Q: What chemical problem does this site pose?

A: The target, a PTS EIIA type-2 domain-containing protein from Acidobacteriota, offers a largely helical surface where leucine, alanine and proline lie among arginine, lysine and histidine. A binder has to cover the nonpolar parts while accommodating their polar neighbours. Every structure here is computed, and each effect on binding comes from calculation rather than experiment.

Q: Here is the target sequence: MKIQTLIKSDHVYLSLQASDRAEALKIVSELTAPAVKLSAEVVEQGLLEREALGSTAIGGGFAIPHCKLRGLNEIAVTLARFRTPVTFGSPEGEGVRFLFVVLSPPDQPALHLQVLSQIARTLKDDVIRHRLLEVEDPVELIEIVKRAADGENL

And the starting binder, an 87-residue minibinder: GHEEGEEEFSEEEEELREFVIEILEFAIMMFGGGRRAFEKFLERAKEASNAAELIEVLEEIAYFFEGDDYFRNALEEIIEMLRAAAQ

A model of the two together, with the target as the first chain:
């Protein structure tokens, strides 16, 4: 499965505000829950439990919060950008502005890792990261992600 | 069977090897506390010359993540894909 098929324009949020990691995860859970037909509290708890095992921050202002959730039929990806950096539980204190949130059915562990790995690989490119933090049009943002995931030059 | 001392990755096995490399690069980015271990696993996966060597790497990673059933289950699924591709 390619992440290009999982990213949808109505799951991209570009002007969010949160004071810390817990608030950021609560906000994205509230935004994502209707699309996956689960309560926001279930989504939030899953993301918090995963984050407690170790921060999902990957540097450069990005994190990939993720968890498995009973009741999902397919993987869901949400893109969330915050206006100011949010401390994401790293002792180094680097702030996070952009979340790729990945929610997965519990019975598809290899596919879950494939999606996470593709996102992380896409985000290794400094030019891509810089553009994702600056783009204001969610349609353009999605096209940047899709082309970078295909290995296209943008 | 009778090996000539060399086994090569099939096209399907090579795709799975690339997938393993992606997963290990992700783990290096994600797990600061385990970074050195994952860097060693990554080097071994890149140096693996056949599916059996790659499976050994994956089994060692699965042992390293003994307390994370979801991650271990994902690695076991990849191992089964490699075994199936070798047949």
């Amino acid at each position: 499965m390619k992440i290009q098929t999982l990213i949808k324009s109505d799951h991209v949020y570009l002007s969010l505000q949160a004071s810390d990691r817990a608030e950021a995860l609560k906000i994205v859970s509230e935004l994502t829950a209707p699309a996956v037909k689960l309560s926001a509290e279930v989504v939030e708890q899953g993301l918090l439990e995963r984050e407690a095992l170790g921060s999902t921050a990957i540097g450069g202002g990005f994190a990939i919060p993720h968890c498995k959730l009973r009741g999902l039929n397919e993987i869901a990806v949400t893109l969330a950008r915050f206006r100011t950096p949010v401390t994401f539980g790293s002792p180094e204190g680097e702030g996070v502005r952009f979340l790729f949130v990945v929610l997965s059915p519990p019975d598809q562990p290899a596919l879950h890792l494939q999606v996470l790995s593709q996102i992380a690989r896409t985000l290794k490119d400094d030019v891509i990261r810089h553009r994702l933090l600056e783009v204001e049009d969610p349609v353009e943002l999605i096209e940047i992600v899709k082309r970078a995931a295909d290995g296209e030059n943008l | 069977g009778h090996e000539e001392g060399e086994e090569e990755f099939s096209e399907e096995e090579e795709e799975l090897r690339e997938f393993v490399i992606e997963i290990l690069e992700f783990a290096i980015m994600m797990f600061g506390g385990g970074r050195r271990a994952f860097e060693k696993f990554l080097e071994r996966a890149k140096e693996a010359s056949n599916a059996a060597e790659l499976i050994e790497v994956l089994e060692e990673i699965a042992y390293f993540f003994e307390g994370d059933d979801y991650f271990r289950n994902a690695l076991e699924e990849i191992i089964e894909m490699l075994r199936a591709a070798a047949q």

How do they meet?

A: Through binder helices 1 and 4. On helix 1, F19, I23, F26, M29 and M30 pack against the target, while E22 and E25 pair with target R121 and K124. Helix 4 contributes Y70, F71, A74 and E77, around target P109 to L113. Each variant is compared with the incumbent, the best design so far.

Q: In the model, does the binder mutation N73Y tighten or loosen the complex?

A: Neither; the modelled complex is about as tight. N73, on helix 4, grazes target P109, and tyrosine packs against it. Rings often sit well on proline, but this contact brings no clear gain, so the starting design stays.

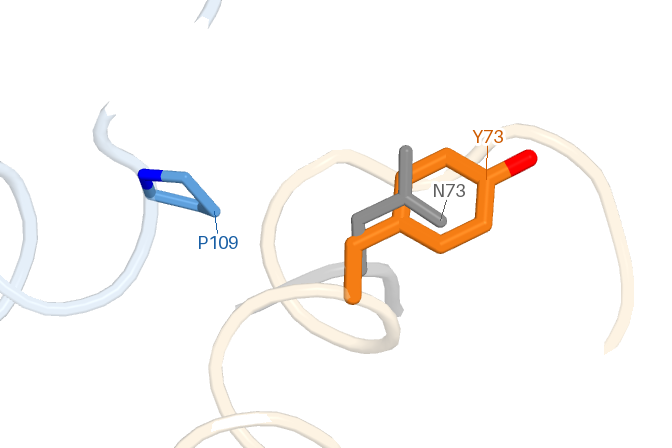
N73Y beside target P109, with the old side chain gray, the new one orange and target residues blue. The close-ups each come from a single predicted structure, whose polar contacts are dashed; the text counts only contacts that most of the models share.

Q: If E22H and I23R were the only differences, would binding remain the same?

A: No, it is predicted to decrease. On helix 1, E22 forms a salt bridge with target R121, and I23 packs on target L113. The variant has no reliable pose, so its contacts are unknown. Losing a charge pair or putting a charge against leucine could each hurt, and this variant cannot separate them.

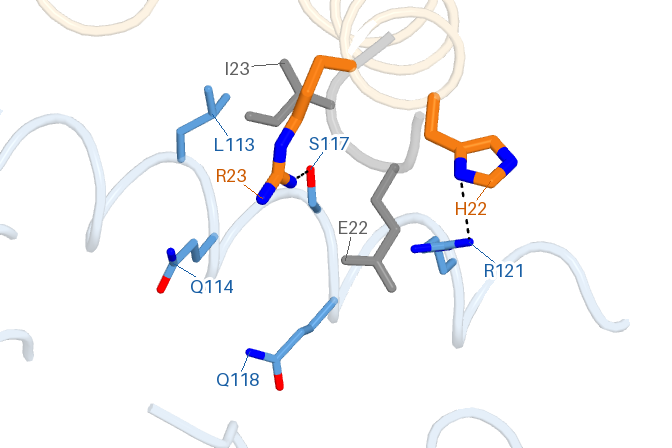
E22H and I23R with target L113, S117 and R121.

Q: Would ordering N73Q give me a better binder?

A: No, a predicted equivalent. Glutamine is longer than asparagine and packs on target P109, as tyrosine does. More contact with that proline seems insufficient by itself.

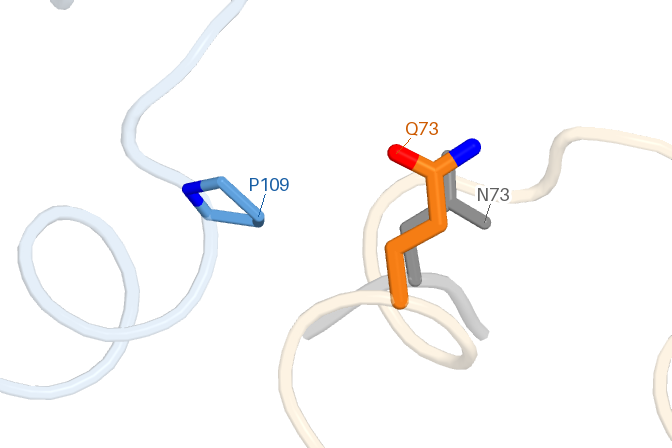
N73Q beside target P109.

Q: Does the binder bind better with I23R alone?

A: No, worse in the prediction. Isoleucine's packing on target L113 is replaced by no dependable pose at all. Arginine probably suits this nonpolar spot poorly, especially near a positively charged surface. It is enough to cause a loss without E22H, whose own effect stays unknown.

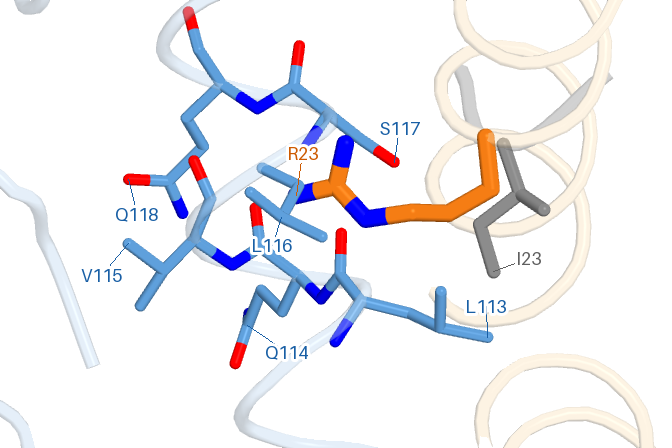
I23R laid onto the earlier design's pose, near target L113 to Q118.

Q: Weaker or stronger: the binder with I61L and Y70E?

A: Stronger, as computed, and it becomes the incumbent. Position 61, on helix 3, has no lasting target contact with either side chain. On helix 4, Y70 packs on target K68, P109 and H112, whereas glutamate only brushes K68. These contacts don't explain the gain. An acid may suit the basic surroundings, or leucine may help the binder's fold, but neither mutation can take the credit alone.

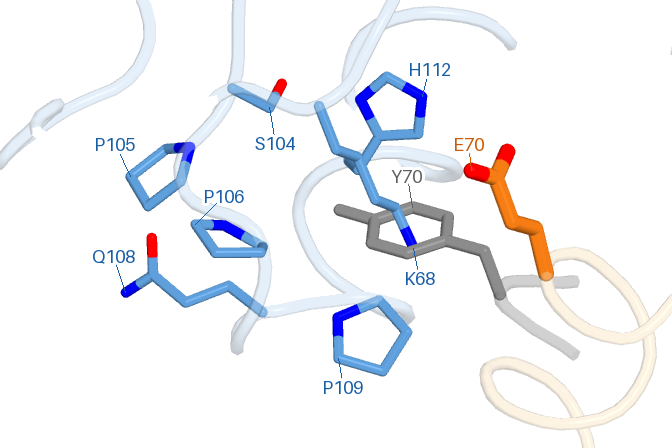
Y70E with target K68, P109 and H112.

Q: Does E77S tighten or loosen the modelled complex?

A: It loosens it. E77, on helix 4, packs on target P109 and A110 and hydrogen-bonds to the A110 backbone. Serine only skims both residues and is probably too short to make that bond.

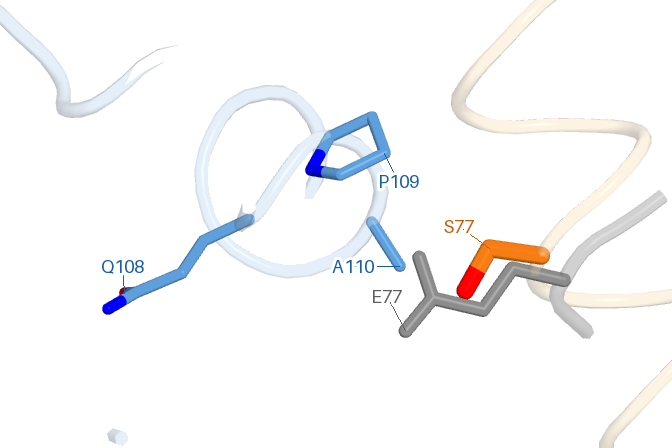
E77S near target Q108, P109 and A110.

Q: With F71Y as the only change, would binding remain the same?

A: Yes, it is expected to stay about level. Either ring at this helix 4 position packs on target L113. The added hydroxyl seems tolerated without helping, and the incumbent keeps phenylalanine.

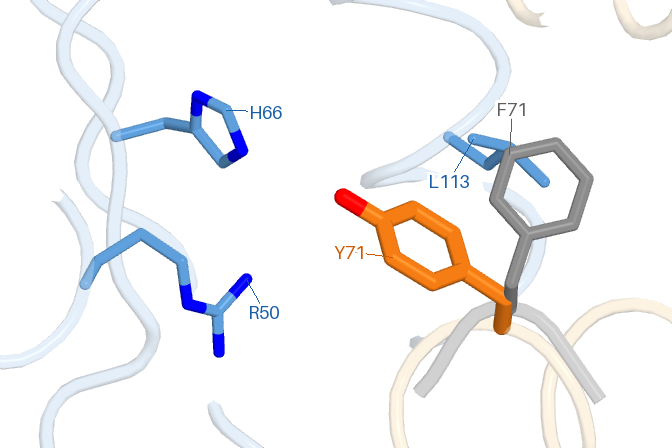
F71Y with target R50, H66 and L113.

Q: Would a binder carrying F26E and E77A be a better one to order?

A: No, a far worse one by prediction. F26, on helix 1, covers target L113, L116, S117 and A120, and E77 bonds to the target backbone. With both replaced, no credible pose emerges. A charge on that mostly nonpolar patch is plausibly costly, but shortening E77 already hurts with serine, so both mutations may contribute.

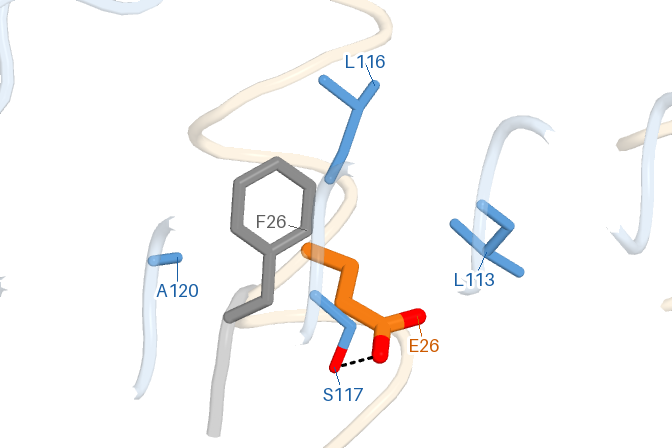
F26E with target L113, L116, S117 and A120.

Q: Does the binder hold the target better with M81A?

A: No, worse in the model. M81, on helix 4, makes only glancing contact with target A110, and alanine makes none consistently. So small a contact hardly explains the loss; methionine may also support the binder's own packing.

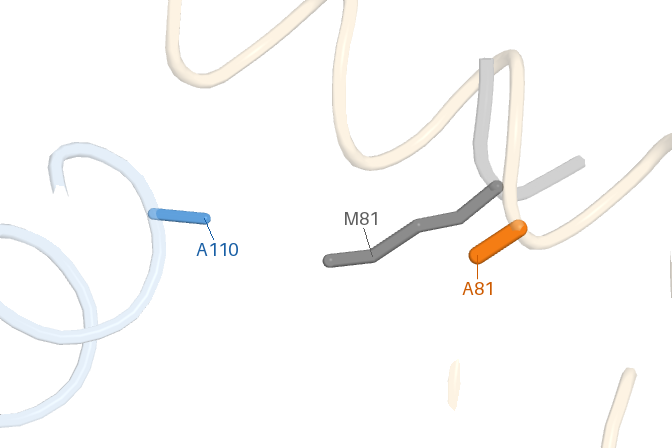
M81A near target A110.

Q: Weaker or stronger with F26T and N73Y?

A: Much weaker, by prediction. In the incumbent, F26 spans its patch on the target helix and N73 now rests on target P109; the variant cannot be placed with confidence. Since N73Y is neutral in the starting design, suspicion falls on F26T. Threonine is probably too small to cover what the ring covers.

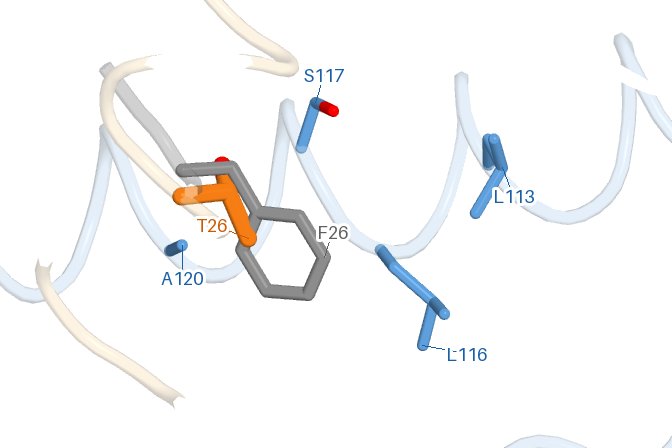
F26T with target L113, L116, S117 and A120.

Q: What does N73E do to the modelled complex, tighten or loosen it?

A: It tightens it, and this variant is the new incumbent. Glutamate keeps the packing on target P109 and adds a salt bridge with target K68. Glutamine, nearly the same shape but uncharged, gives no gain in the starting design, which suggests that the charge is what helps.

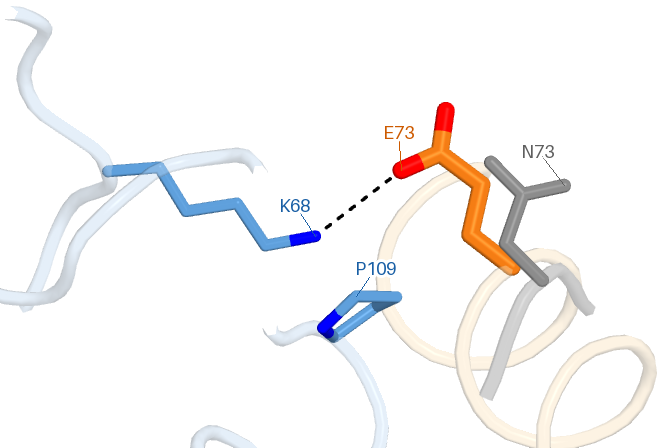
N73E with target K68 and P109.

Q: If only F19T and A74V changed, would binding hold steady?

A: No, it is predicted to fall sharply. F19, on helix 1, packs on target A110 and Q114, while A74, on helix 4, sits against target P109 and L113. The variant yields no trustworthy pose. Threonine may leave a gap, and branched valine may crowd a close fit or strain the helix. Either could be responsible.

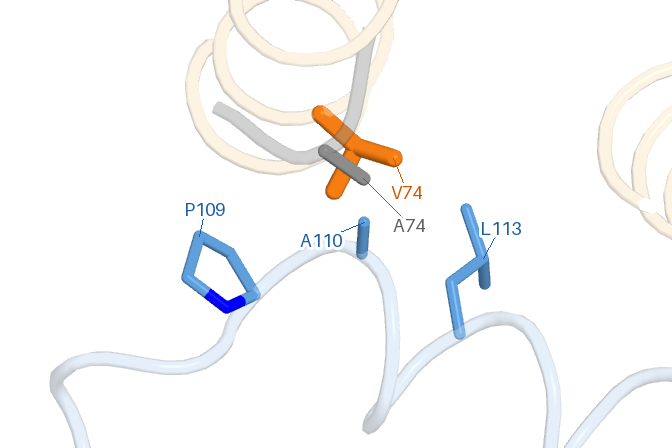
A74V with target P109, A110 and L113.

Q: Would ordering E70G get me a better binder?

A: No, a worse one, as modelled. In the present incumbent, E70 forms a salt bridge with target R50, hydrogen-bonds to target H66 and H112, and packs on H112. Glycine has no side chain for any of this and only grazes target K68 and P109. The lost polar network is the likely cause, though glycine may also destabilize the helix.

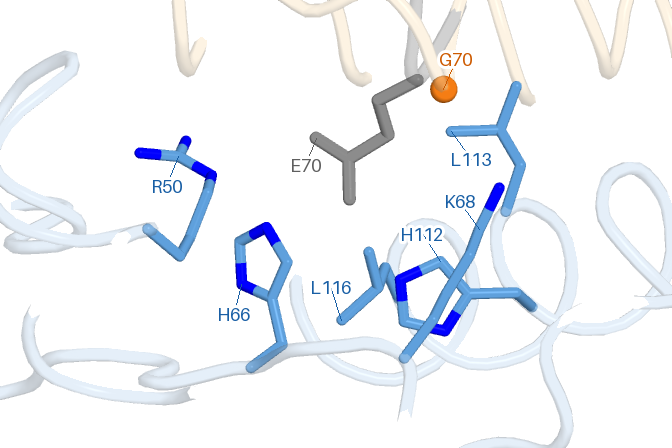
E70G with target R50, H66, K68 and H112.

Q: Does the binder bind better with A27F?

A: Yes, far better in the prediction, and it takes over as incumbent. A27, on helix 1, has no stable target contact, but phenylalanine reaches target L113, joining binder I23, F26, F71 and A74 around it. Burying that leucine more fully is a plausible reason.

Other contacts shift too. Binder E22 gains a hydrogen bond to target S117, E25 a salt bridge with target K124, and M30 packing on target I58. Meanwhile, binder F19 leaves target A110, E77 leaves target P109, and E73 loses its salt bridge with target K68. Part of the gain may come from this reseating.

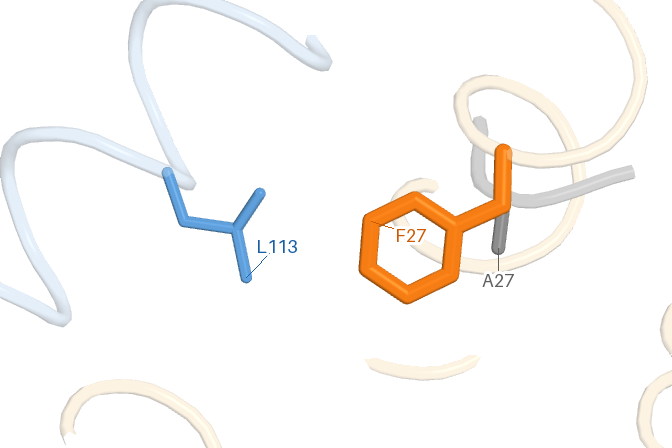
A27F beside target L113.

Q: Weaker or stronger: the binder with F71L?

A: Far weaker, as computed. F71 now packs on target L113 and L116, whereas leucine scarcely reaches L113. Neighbouring binder E70 also loses its salt bridge with target R50, its hydrogen bond to H66 and its backbone hydrogen bond to K68. The ring appears both to fill space and to hold E70 in place.

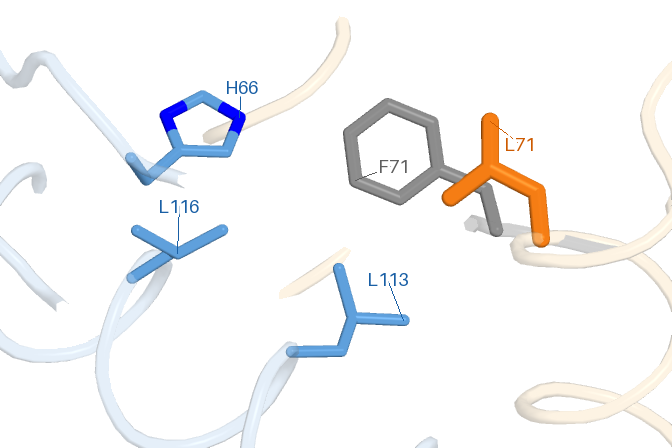
F71L with target H66, L113 and L116.

Q: Does F71V tighten or loosen the complex in the model?

A: It loosens the modelled complex greatly. Valine keeps none of the ring's packing on target L113 and L116, and binder E70 loses its hydrogen bonds with target H66, K68 and H112. As tyrosine is tolerated in an earlier incumbent, the position seems to need aromatic size or shape beyond simple hydrophobicity.

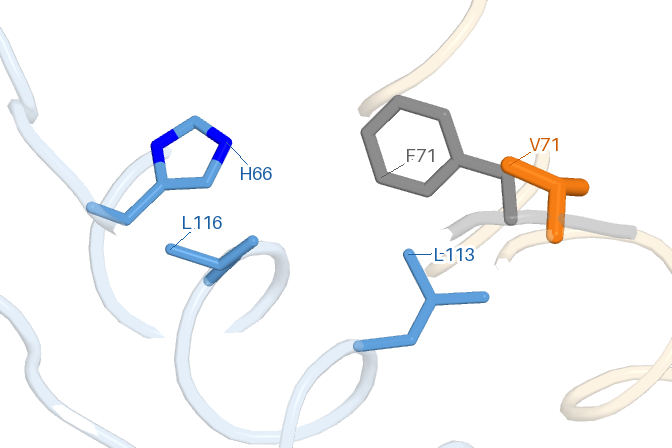
F71V with target H66, L113 and L116.

Q: If E70N and F71M were the only differences, would binding remain the same?

A: No, a large decrease is predicted. Asparagine, shorter and uncharged, gives up E70's bonds with target R50, H66, K68 and H112 and merely brushes K68. Methionine keeps contact with target L113 but not L116. Binder E77 regains packing on target P109, which evidently does not compensate. Both positions are sensitive on their own, so the loss cannot be assigned to one.

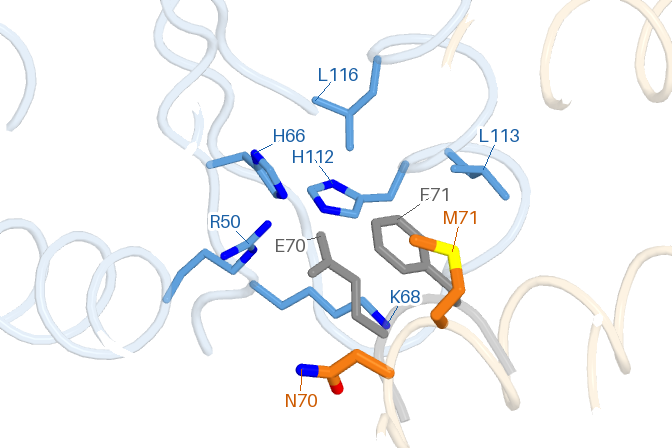
E70N and F71M with target R50, H66, K68, H112, L113 and L116.

Q: Which design is best overall?

A: The one carrying A27F, I61L, Y70E and N73E. It is predicted to bind far better than the start, with a confidently modelled interface.

Its sequence is: GHEEGEEEFSEEEEELREFVIEILEFFIMMFGGGRRAFEKFLERAKEASNAAELIEVLEELAYFFEGDDEFREALEEIIEMLRAAAQ

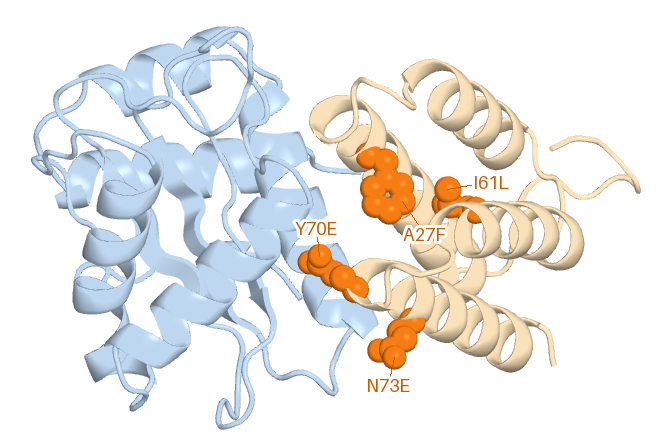
The final complex, with the target pale blue, the binder pale orange and side chains that differ from the start as orange spheres.

Q: What does this target want from a binder?

A: The predictions favor a nonpolar cluster around target L113 and L116: phenylalanine at binder position 27, an aromatic ring at 71 and isoleucine at 23. They also support keeping F26, F19 and the small A74, although those are changed only in pairs.

Around that cluster they favor glutamates. Binder E70 engages target R50, H66 and H112, and E77 reaches the target A110 backbone. E73 helps when introduced, though its salt bridge does not persist. E22 and E25 pair with target R121 and K124, but neither is varied alone.

They disfavor arginine at binder position 23, smaller aliphatic side chains at 71, and shortening E70, E77 or M81. Small or charged replacements at 26 are probably best avoided too.